# Two Loops on a Greasy Face: A Nanobody Meets an FHA Domain

## The face of the FHA domain

The surface that the binder covers is mostly apolar. Isoleucine, leucine and valine side chains line several strands, and phenylalanines stand in the loops beside them. Around this greasy ground lies a polar rim of asparagine, serine, threonine and glutamate, with glycines in one loop that leave backbone exposed. The target is an FHA domain-containing protein from Bacteroidales; FHA domains are best known for recognizing phosphothreonine in partner proteins. The binder is a nanobody, a single antibody domain that makes contact mainly through its variable loops.

Target sequence: MKLLKIGSSSSSNIVLNSEFVSSHHAEILLLDSGEIILEDKNSTNGTFVGGKKITPNKEVTLNSAAF

Starting nanobody sequence: DVQLVESGGGLVQPGGSLRLSCAYSGSTSYDFDMDWYRQAPGKERELVAGIRIRADGSADSTNYADSVKGRFTISRDSAKNTVYLQMNSLKPEDTAVYYCNAELSLGVISFPYWGQGTQVTVSS

Computed backbone of the complex, before any changes:
């Protein structure tokens, strides 16, 4: 199980160097099963999956092909 | 906090032209889409035109709603980090608030950002 931070901060694991992205925007948990748990960390502009905004601070499960 | 900045809206007569502008942040390590949406009073927001800007420097891709094809042209000036919507042969039904939208994608996960909107009014 690995935690990956997504954001514009240089300390993120996945750095999106863009003004559209919050410094601590989202997190991904990579499970040993290959499943991905995505969580928006109450970002300014939101996180979307398949064009739908996910609920901030609520875990969303995705399969590995999603990424 | 930096925002998308739309400009170029206004009042114009039928058959006239306007050019909308949307300034974005500099280059990114990832592909992103810049889209224009519009929302007329009492209607849902609809896509007008889009441009996909690729991080590898390959040619941009564009797309248009059927209602504006042949009249509107989306383009980009990479030196100014600005996307333009050239609107020709304007009709009263083009009257709406026009929004710029930027969207970064990681597979099915995306990170959209919206501008504040600019009013376009086509009236005699």

Numbering runs sequentially along each chain, so the nanobody numbers do not follow an antibody scheme. On the target, the apolar ground includes Ile6, Ile14, Leu16, Phe20, Leu38, Phe48, Leu62, Ala66 and Phe67, and the polar rim includes Asn17, Ser18 and Glu19. On the binder, the mutations fall in the first loop (CDR1) and the third (CDR3).

Structures and outcomes alike are computed, not measured: each effect is judged by how a structure prediction model rates the interface. Each mutant is compared with the working design, the best one so far. At the outset the working design is the starting nanobody, and the model cannot place it on the target with confidence.

## The first loop, near Leu16

The first mutant carries Tyr30Met in CDR1. It is about as likely to bind as the working design, by the model, and the starting nanobody is kept. The mutation swaps an aromatic ring with a hydroxyl for a flexible, apolar thioether chain. Neither version has a dependable pose, so no contact can be credited or blamed.

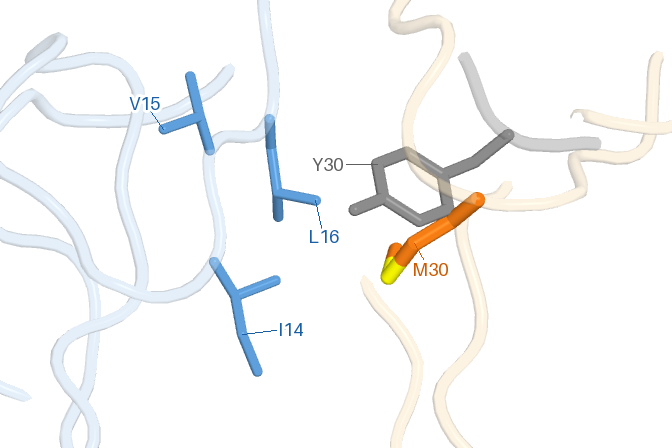
Close-up of Tyr30Met, with the old side chain in gray, the new one in orange and target residues Ile14, Val15 and Leu16 in blue. Dashes in these pictures mark polar contacts in a single prediction; a bond that most other predictions lack is treated as absent in the text.

## The third loop, near Phe48 and Phe67

The next mutant combines Gly107Tyr/Ser110Gly/Phe111Ser in CDR3. By the model it is less likely to bind, and the working design stands. The mutations add an aromatic ring at 107 and remove one at 111, while glycine at 110 leaves that position without a side chain. The placement remains uncertain before and after. One possible reason is the loss of the large apolar Phe111 from a loop that faces a greasy target, but the three mutations are not separated.

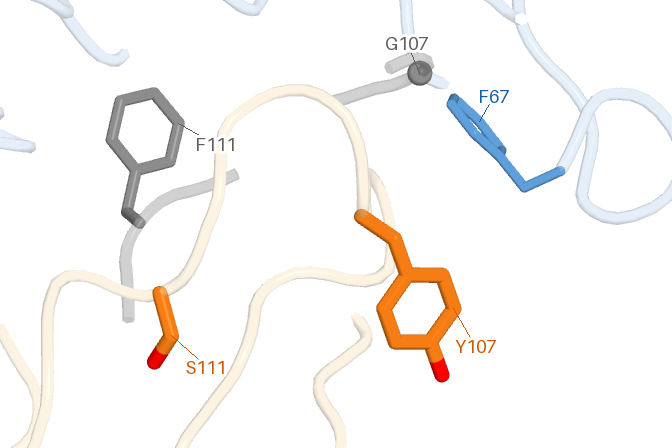
Close-up of Phe111Ser and Gly107Tyr, with the old binder laid onto the new pose and target residue Phe67 drawn.

Pro112Phe, tried alone, replaces a compact, rigid ring with a broad aromatic one near the end of CDR3. The model rates this mutant less likely to bind, so proline stays. Since neither pose can be trusted, the contacts give no reason for the drop.

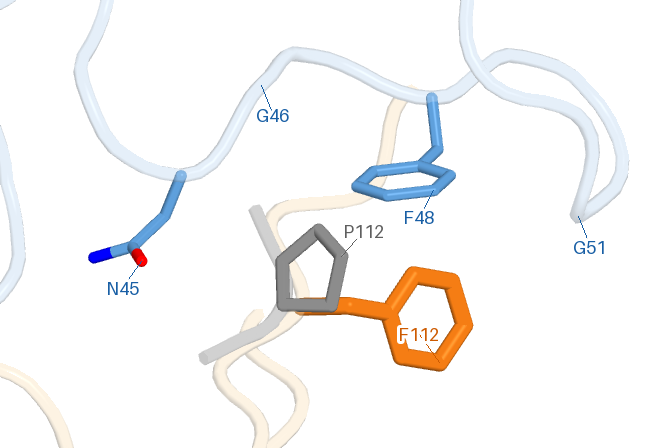
Close-up of Pro112Phe, with target residues Asn45, Gly46, Phe48 and Gly51 drawn.

Gly107Phe/Ser110Trp puts two large aromatic side chains into the same loop. This mutant, too, is less likely to bind, by the model, and is set aside. Again there is no reliable pose to examine. Crowding is a plausible cause, as both new side chains are far larger than the ones they replace, but which of them matters more is unknown.

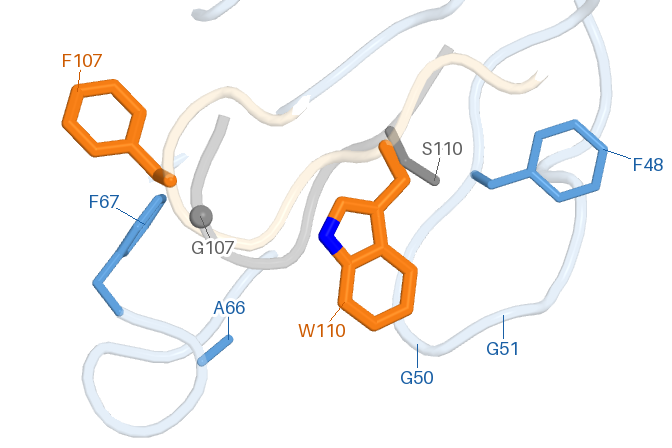
Close-up of Ser110Trp and Gly107Phe, with target residues Phe48, Gly50, Gly51, Ala66 and Phe67 drawn.

## Both loops, around Phe20 and Phe48

Gly26Pro/Pro112Gln/Tyr113Gln changes one residue in CDR1 and two in CDR3. By the model this mutant is more likely to bind, and it becomes the working design. It also brings the first pose clear enough to read. In it, the binder's Gln112 lies against the target's Phe48 and Gln113 against Phe20, while Pro26 has no lasting contact with the target. Glutamine has a flexible chain with an apolar stretch, which may let it cover a phenylalanine ring while its amide stays near water. The three mutations arrive together, so the gain belongs to the set.

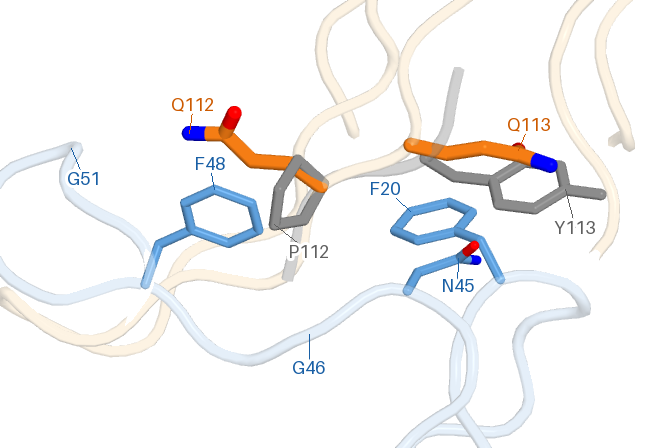
Close-up of Tyr113Gln and Pro112Gln, with target residues Phe20, Asn45, Gly46, Phe48 and Gly51 drawn.

Leu104Ala/Leu106Ile/Gly107Asp alters the middle of CDR3. The mutant is less likely to bind, by the model, and the working design is unchanged. There, Leu104 sits against the target's Leu16 and Phe20, Leu106 covers Phe67, and Gly107 grazes Ala66. The mutant loses its dependable pose, so its own contacts cannot be read. Alanine offers less apolar surface than leucine, and aspartate brings a negative charge to an apolar area; either could contribute.

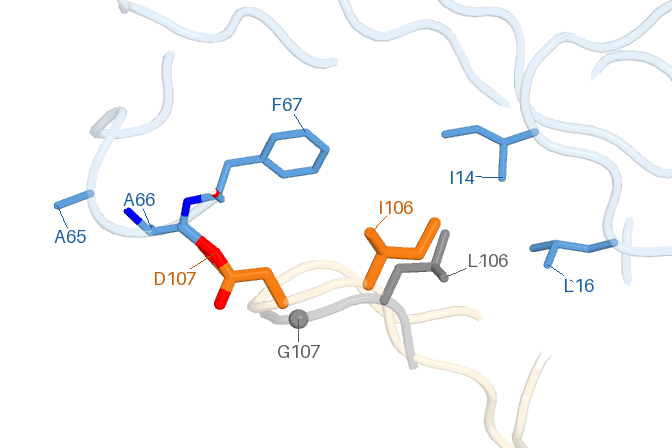
Close-up of Leu106Ile and Gly107Asp, with target residues Ile14, Leu16, Ala65, Ala66 and Phe67 drawn.

## The first loop, beside Leu16 and Asn17

Tyr30Val returns to CDR1 as a single mutation. The resulting mutant is more likely to bind, by the model, and is carried forward. Tyr30 makes only a glancing contact with the target's Asn17, whereas Val30 rests against Leu16. The likely benefit is a small apolar side chain meeting another apolar one. This comes despite a loss elsewhere, as the binder's Phe111 gives up its contact with the target's Val21.

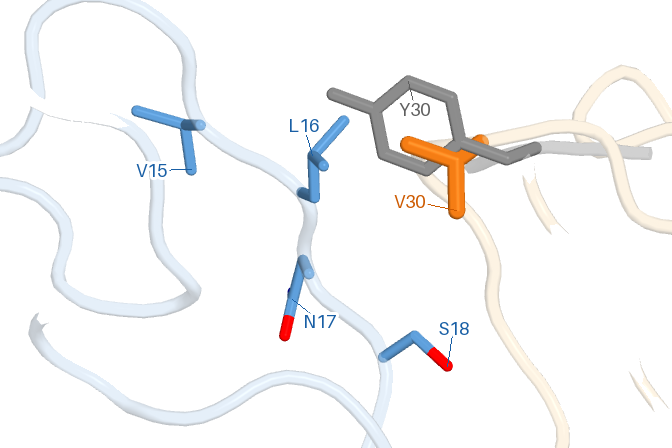
Close-up of Tyr30Val, with target residues Val15, Leu16, Asn17 and Ser18 drawn.

Thr28Val/Val30Arg/Gln113Tyr touches both loops. By the model this mutant is far less likely to bind, and it is dropped. In the working design, Val30 covers the target's Leu16 and Gln113 covers Phe20, while Thr28 has no stable partner. No reliable pose survives the change. The mutations exchange a hydroxyl for a methyl at 28, add a positive charge at 30 and restore an aromatic ring at 113, and nothing here shows which of them does the damage.

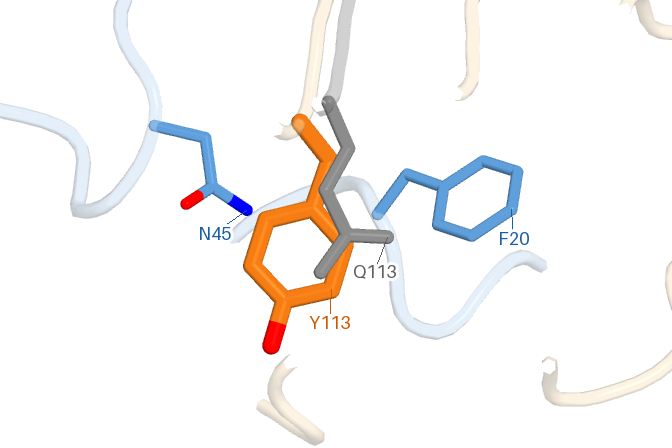
Close-up of Gln113Tyr, with target residues Phe20 and Asn45 drawn.

Thr28His, on its own, introduces an imidazole ring in CDR1. The mutant and the working design are about equally likely to bind, by the model, so threonine remains. Neither side chain keeps a steady contact with the target, which probably explains why the exchange matters so little.

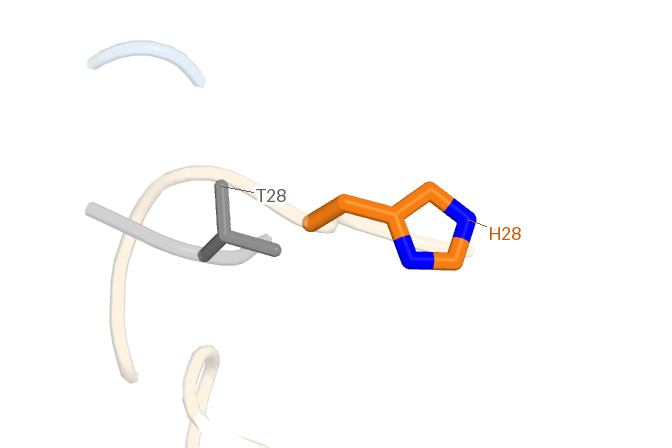
Close-up of Thr28His, where no target residue is close enough to be drawn.

## The third loop, from Phe20 to Phe67

Leu106Val/Gly107Lys modifies two neighbors in CDR3. This mutant is less likely to bind, by the model, and the working design holds. Leu106 lightly touches the target's Ile6, Ile14, Ala66 and Phe67, and Gly107 grazes the last two. In the mutant, Val106 sits firmly on Phe67, and Lys107 lies over Ala66 and Phe67. The contacts look no poorer, so they do not account for the result. A possible cost is holding lysine's charge against apolar residues.

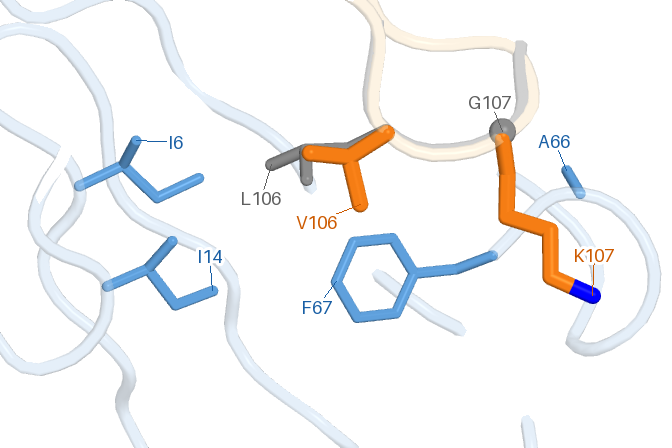
Close-up of Leu106Val and Gly107Lys, with target residues Ile6, Ile14, Ala66 and Phe67 drawn.

Leu104Val/Val108Trp/Gln112Val spreads three mutations along CDR3. The mutant is far less likely to bind, by the model, and goes no further. Much is at stake at these positions: Leu104 covers the target's Phe20, Gln112 covers Phe48, and Val108 both rests on Ala66 and forms backbone-to-backbone hydrogen bonds with Gly50 and Ala66. With the mutations in place, the pose is no longer dependable. Tryptophan is much bulkier than valine and may not fit at 108, though the other two changes could share the blame.

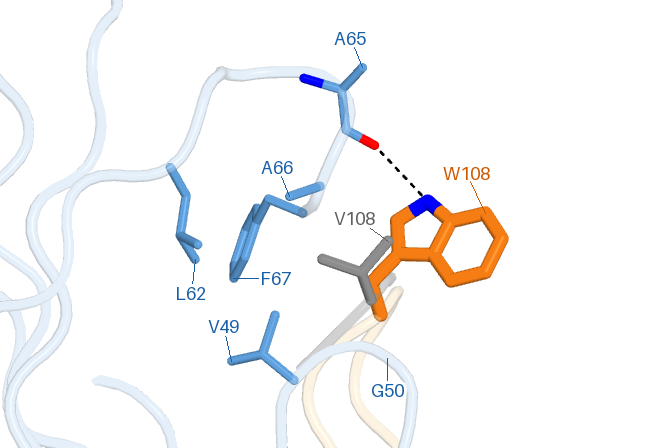
Close-up of Val108Trp, with target residues Val49, Gly50, Leu62, Ala65, Ala66 and Phe67 drawn.

Leu104Ile keeps both the size and the apolar character of the side chain and changes only its branching. By the model the mutant is more likely to bind, and it becomes the working design. Leu104 covers the target's Phe20; Ile104 covers Phe20 and Leu16 together. As this is a single mutation, the gain is its own, and the wider apolar contact is the probable reason.

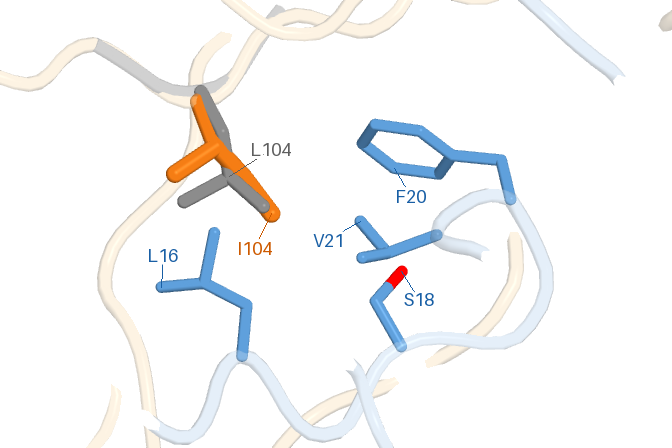
Close-up of Leu104Ile, with target residues Leu16, Ser18, Phe20 and Val21 drawn.

Val30Tyr/Leu106Pro/Val108Ala again joins the two loops. This mutant is far less likely to bind, by the model, and the working design is retained. Before the change, Val30 brushes the target's Leu16 and Asn17, Leu106 covers Phe67, and Val108 keeps its backbone hydrogen bonds to Gly50 and Ala66 along with its packing on Ala66. Afterward the pose cannot be trusted. Proline and alanine both offer less apolar surface than the residues they replace, which may weaken the hold of CDR3, but the three effects remain entangled.

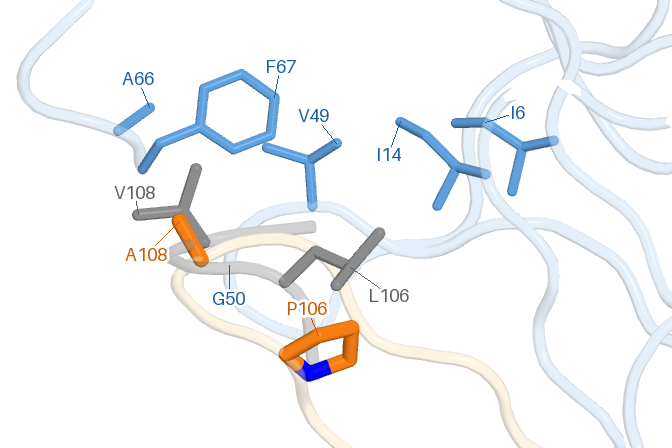
Close-up of Val108Ala and Leu106Pro, with target residues Ile6, Ile14, Val49, Gly50, Ala66 and Phe67 drawn.

## Around Phe20 and the Asn17 loop

Ser27Ile/Val30Arg/Ala102Val places two larger apolar side chains and one charged one. The mutant is more likely to bind, by the model, and is carried forward. Ser27 gives up a hydrogen bond to the backbone of the target's Asn17, and Ile27 covers Phe20 instead. Arg30 hydrogen-bonds to the backbone of Val15 and lies along Leu16, which Val30 only brushes. Val102 keeps the contact with Phe20 that Ala102 already has. Elsewhere, the binder's Val2 gains packing on Glu19, and Thr28 a hydrogen bond to Asn17. Added apolar surface around Phe20 probably helps, though the share of each mutation is unknown. Arginine at 30 also appears in a losing combination, so its value may depend on its surroundings.

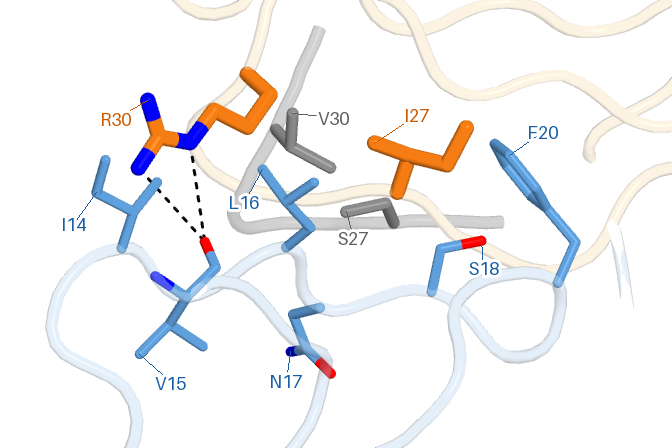
Close-up of Val30Arg and Ser27Ile, with target residues Ile14, Val15, Leu16, Asn17, Ser18 and Phe20 drawn.

Thr28His/Met34Ile pairs a residue at the interface with one that has no steady target contact in either form. By the model this mutant is more likely to bind, and it replaces the working design. Thr28's hydrogen bond to the target's Asn17 gives way to a backbone-to-backbone one from His28, which also packs on Asn17. Pro26 gains a backbone hydrogen bond to Ser18, and Ile27 now touches Ser18 as well. In exchange, the binder's Ser25 loses its hydrogen bond and packing on Glu19. Histidine's larger ring may simply cover more of Asn17, but Thr28His alone made no difference in an earlier background, and the part played by Met34Ile is not isolated.

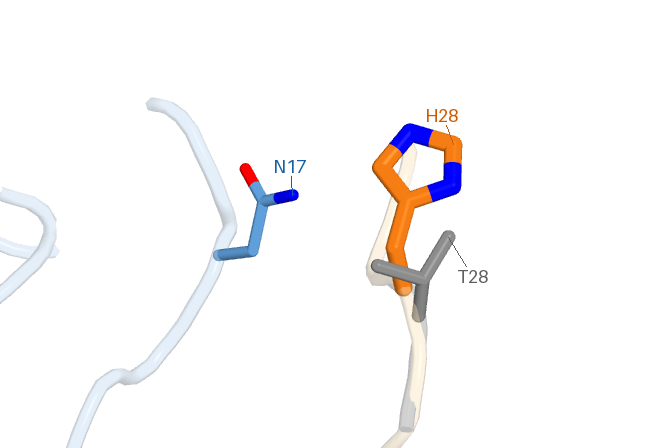
Close-up of Thr28His, with target residue Asn17 drawn.

Glu103Arg reverses a charge in CDR3, between two residues that face Phe20. The mutant is about as likely to bind as the working design, by the model, and glutamate is kept. Neither side chain has a steady contact with the target, so the charge probably has little to act on.

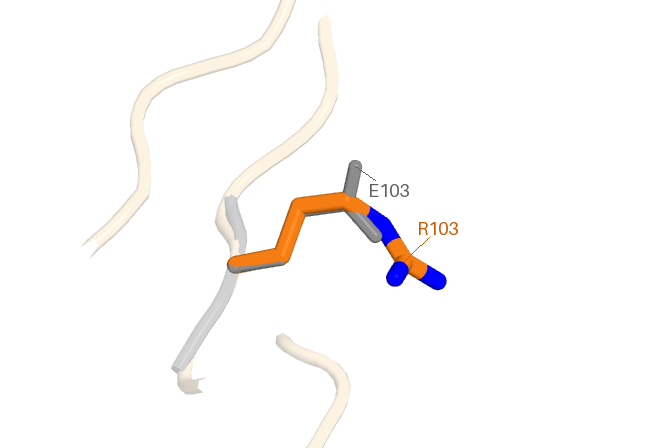
Close-up of Glu103Arg, where no target residue is close enough to be drawn.

## The whole interface

The best design overall is the Thr28His/Met34Ile mutant. By the model it is far more likely to bind than the starting nanobody, and its predicted pose is confident.

Final nanobody sequence: DVQLVESGGGLVQPGGSLRLSCAYSPIHSRDFDIDWYRQAPGKERELVAGIRIRADGSADSTNYADSVKGRFTISRDSAKNTVYLQMNSLKPEDTAVYYCNVEISLGVISFQQWGQGTQVTVSS

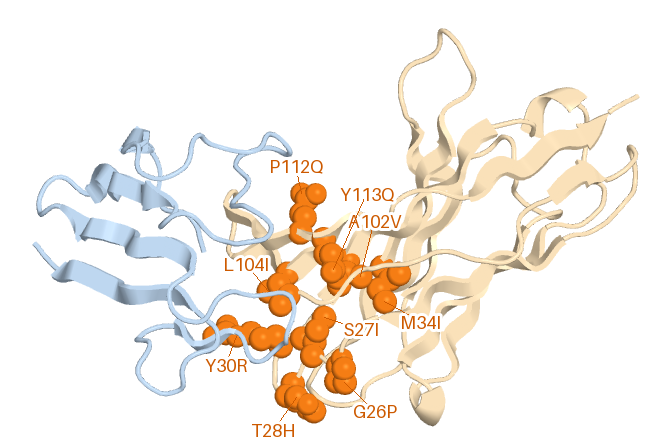
The whole final complex, with the target in pale blue, the binder in pale orange and the side chains that differ from the start as orange spheres.

## What this target wants from a binder

The predictions favor an apolar CDR3 laid across the greasy face. Position 104 gives the clearest lesson: isoleucine beats leucine in a direct comparison, reaching the target's Leu16 and Phe20, while alanine and valine appear only in losing combinations. Val102 adds to the cover on Phe20. Leu106, on Ile14 in the final pose, and Val108, on Ala66, are best left alone, since every replacement tried belongs to a losing set. Ile109, against Leu38 and Leu62, is never varied. Phe111 reaches Ile6, Leu16, His25 and Thr47, and its one replacement, serine, also sits in a losing set.

Backbone matters too. Val108 and Ser110 form backbone-to-backbone hydrogen bonds with the target's Gly50 and Phe48, so bulky residues nearby are a risk. At 107, glycine outlasts tyrosine, phenylalanine, aspartate and lysine, though always alongside other mutations. At 112 and 113, glutamine suits Phe48 and Phe20; phenylalanine at 112 loses on its own, though only in the starting background.

CDR1 should serve the rim. The predictions favor an apolar residue at 27, histidine at 28 for Asn17, and at 30 either valine or, in the right company, arginine, which can reach both Leu16 and the backbone of Val15. Pro26 completes the edge at Ser18. What to avoid is trimming the apolar side chains of CDR3, crowding its glycine, or spending mutations on positions such as 103 that do not touch the target.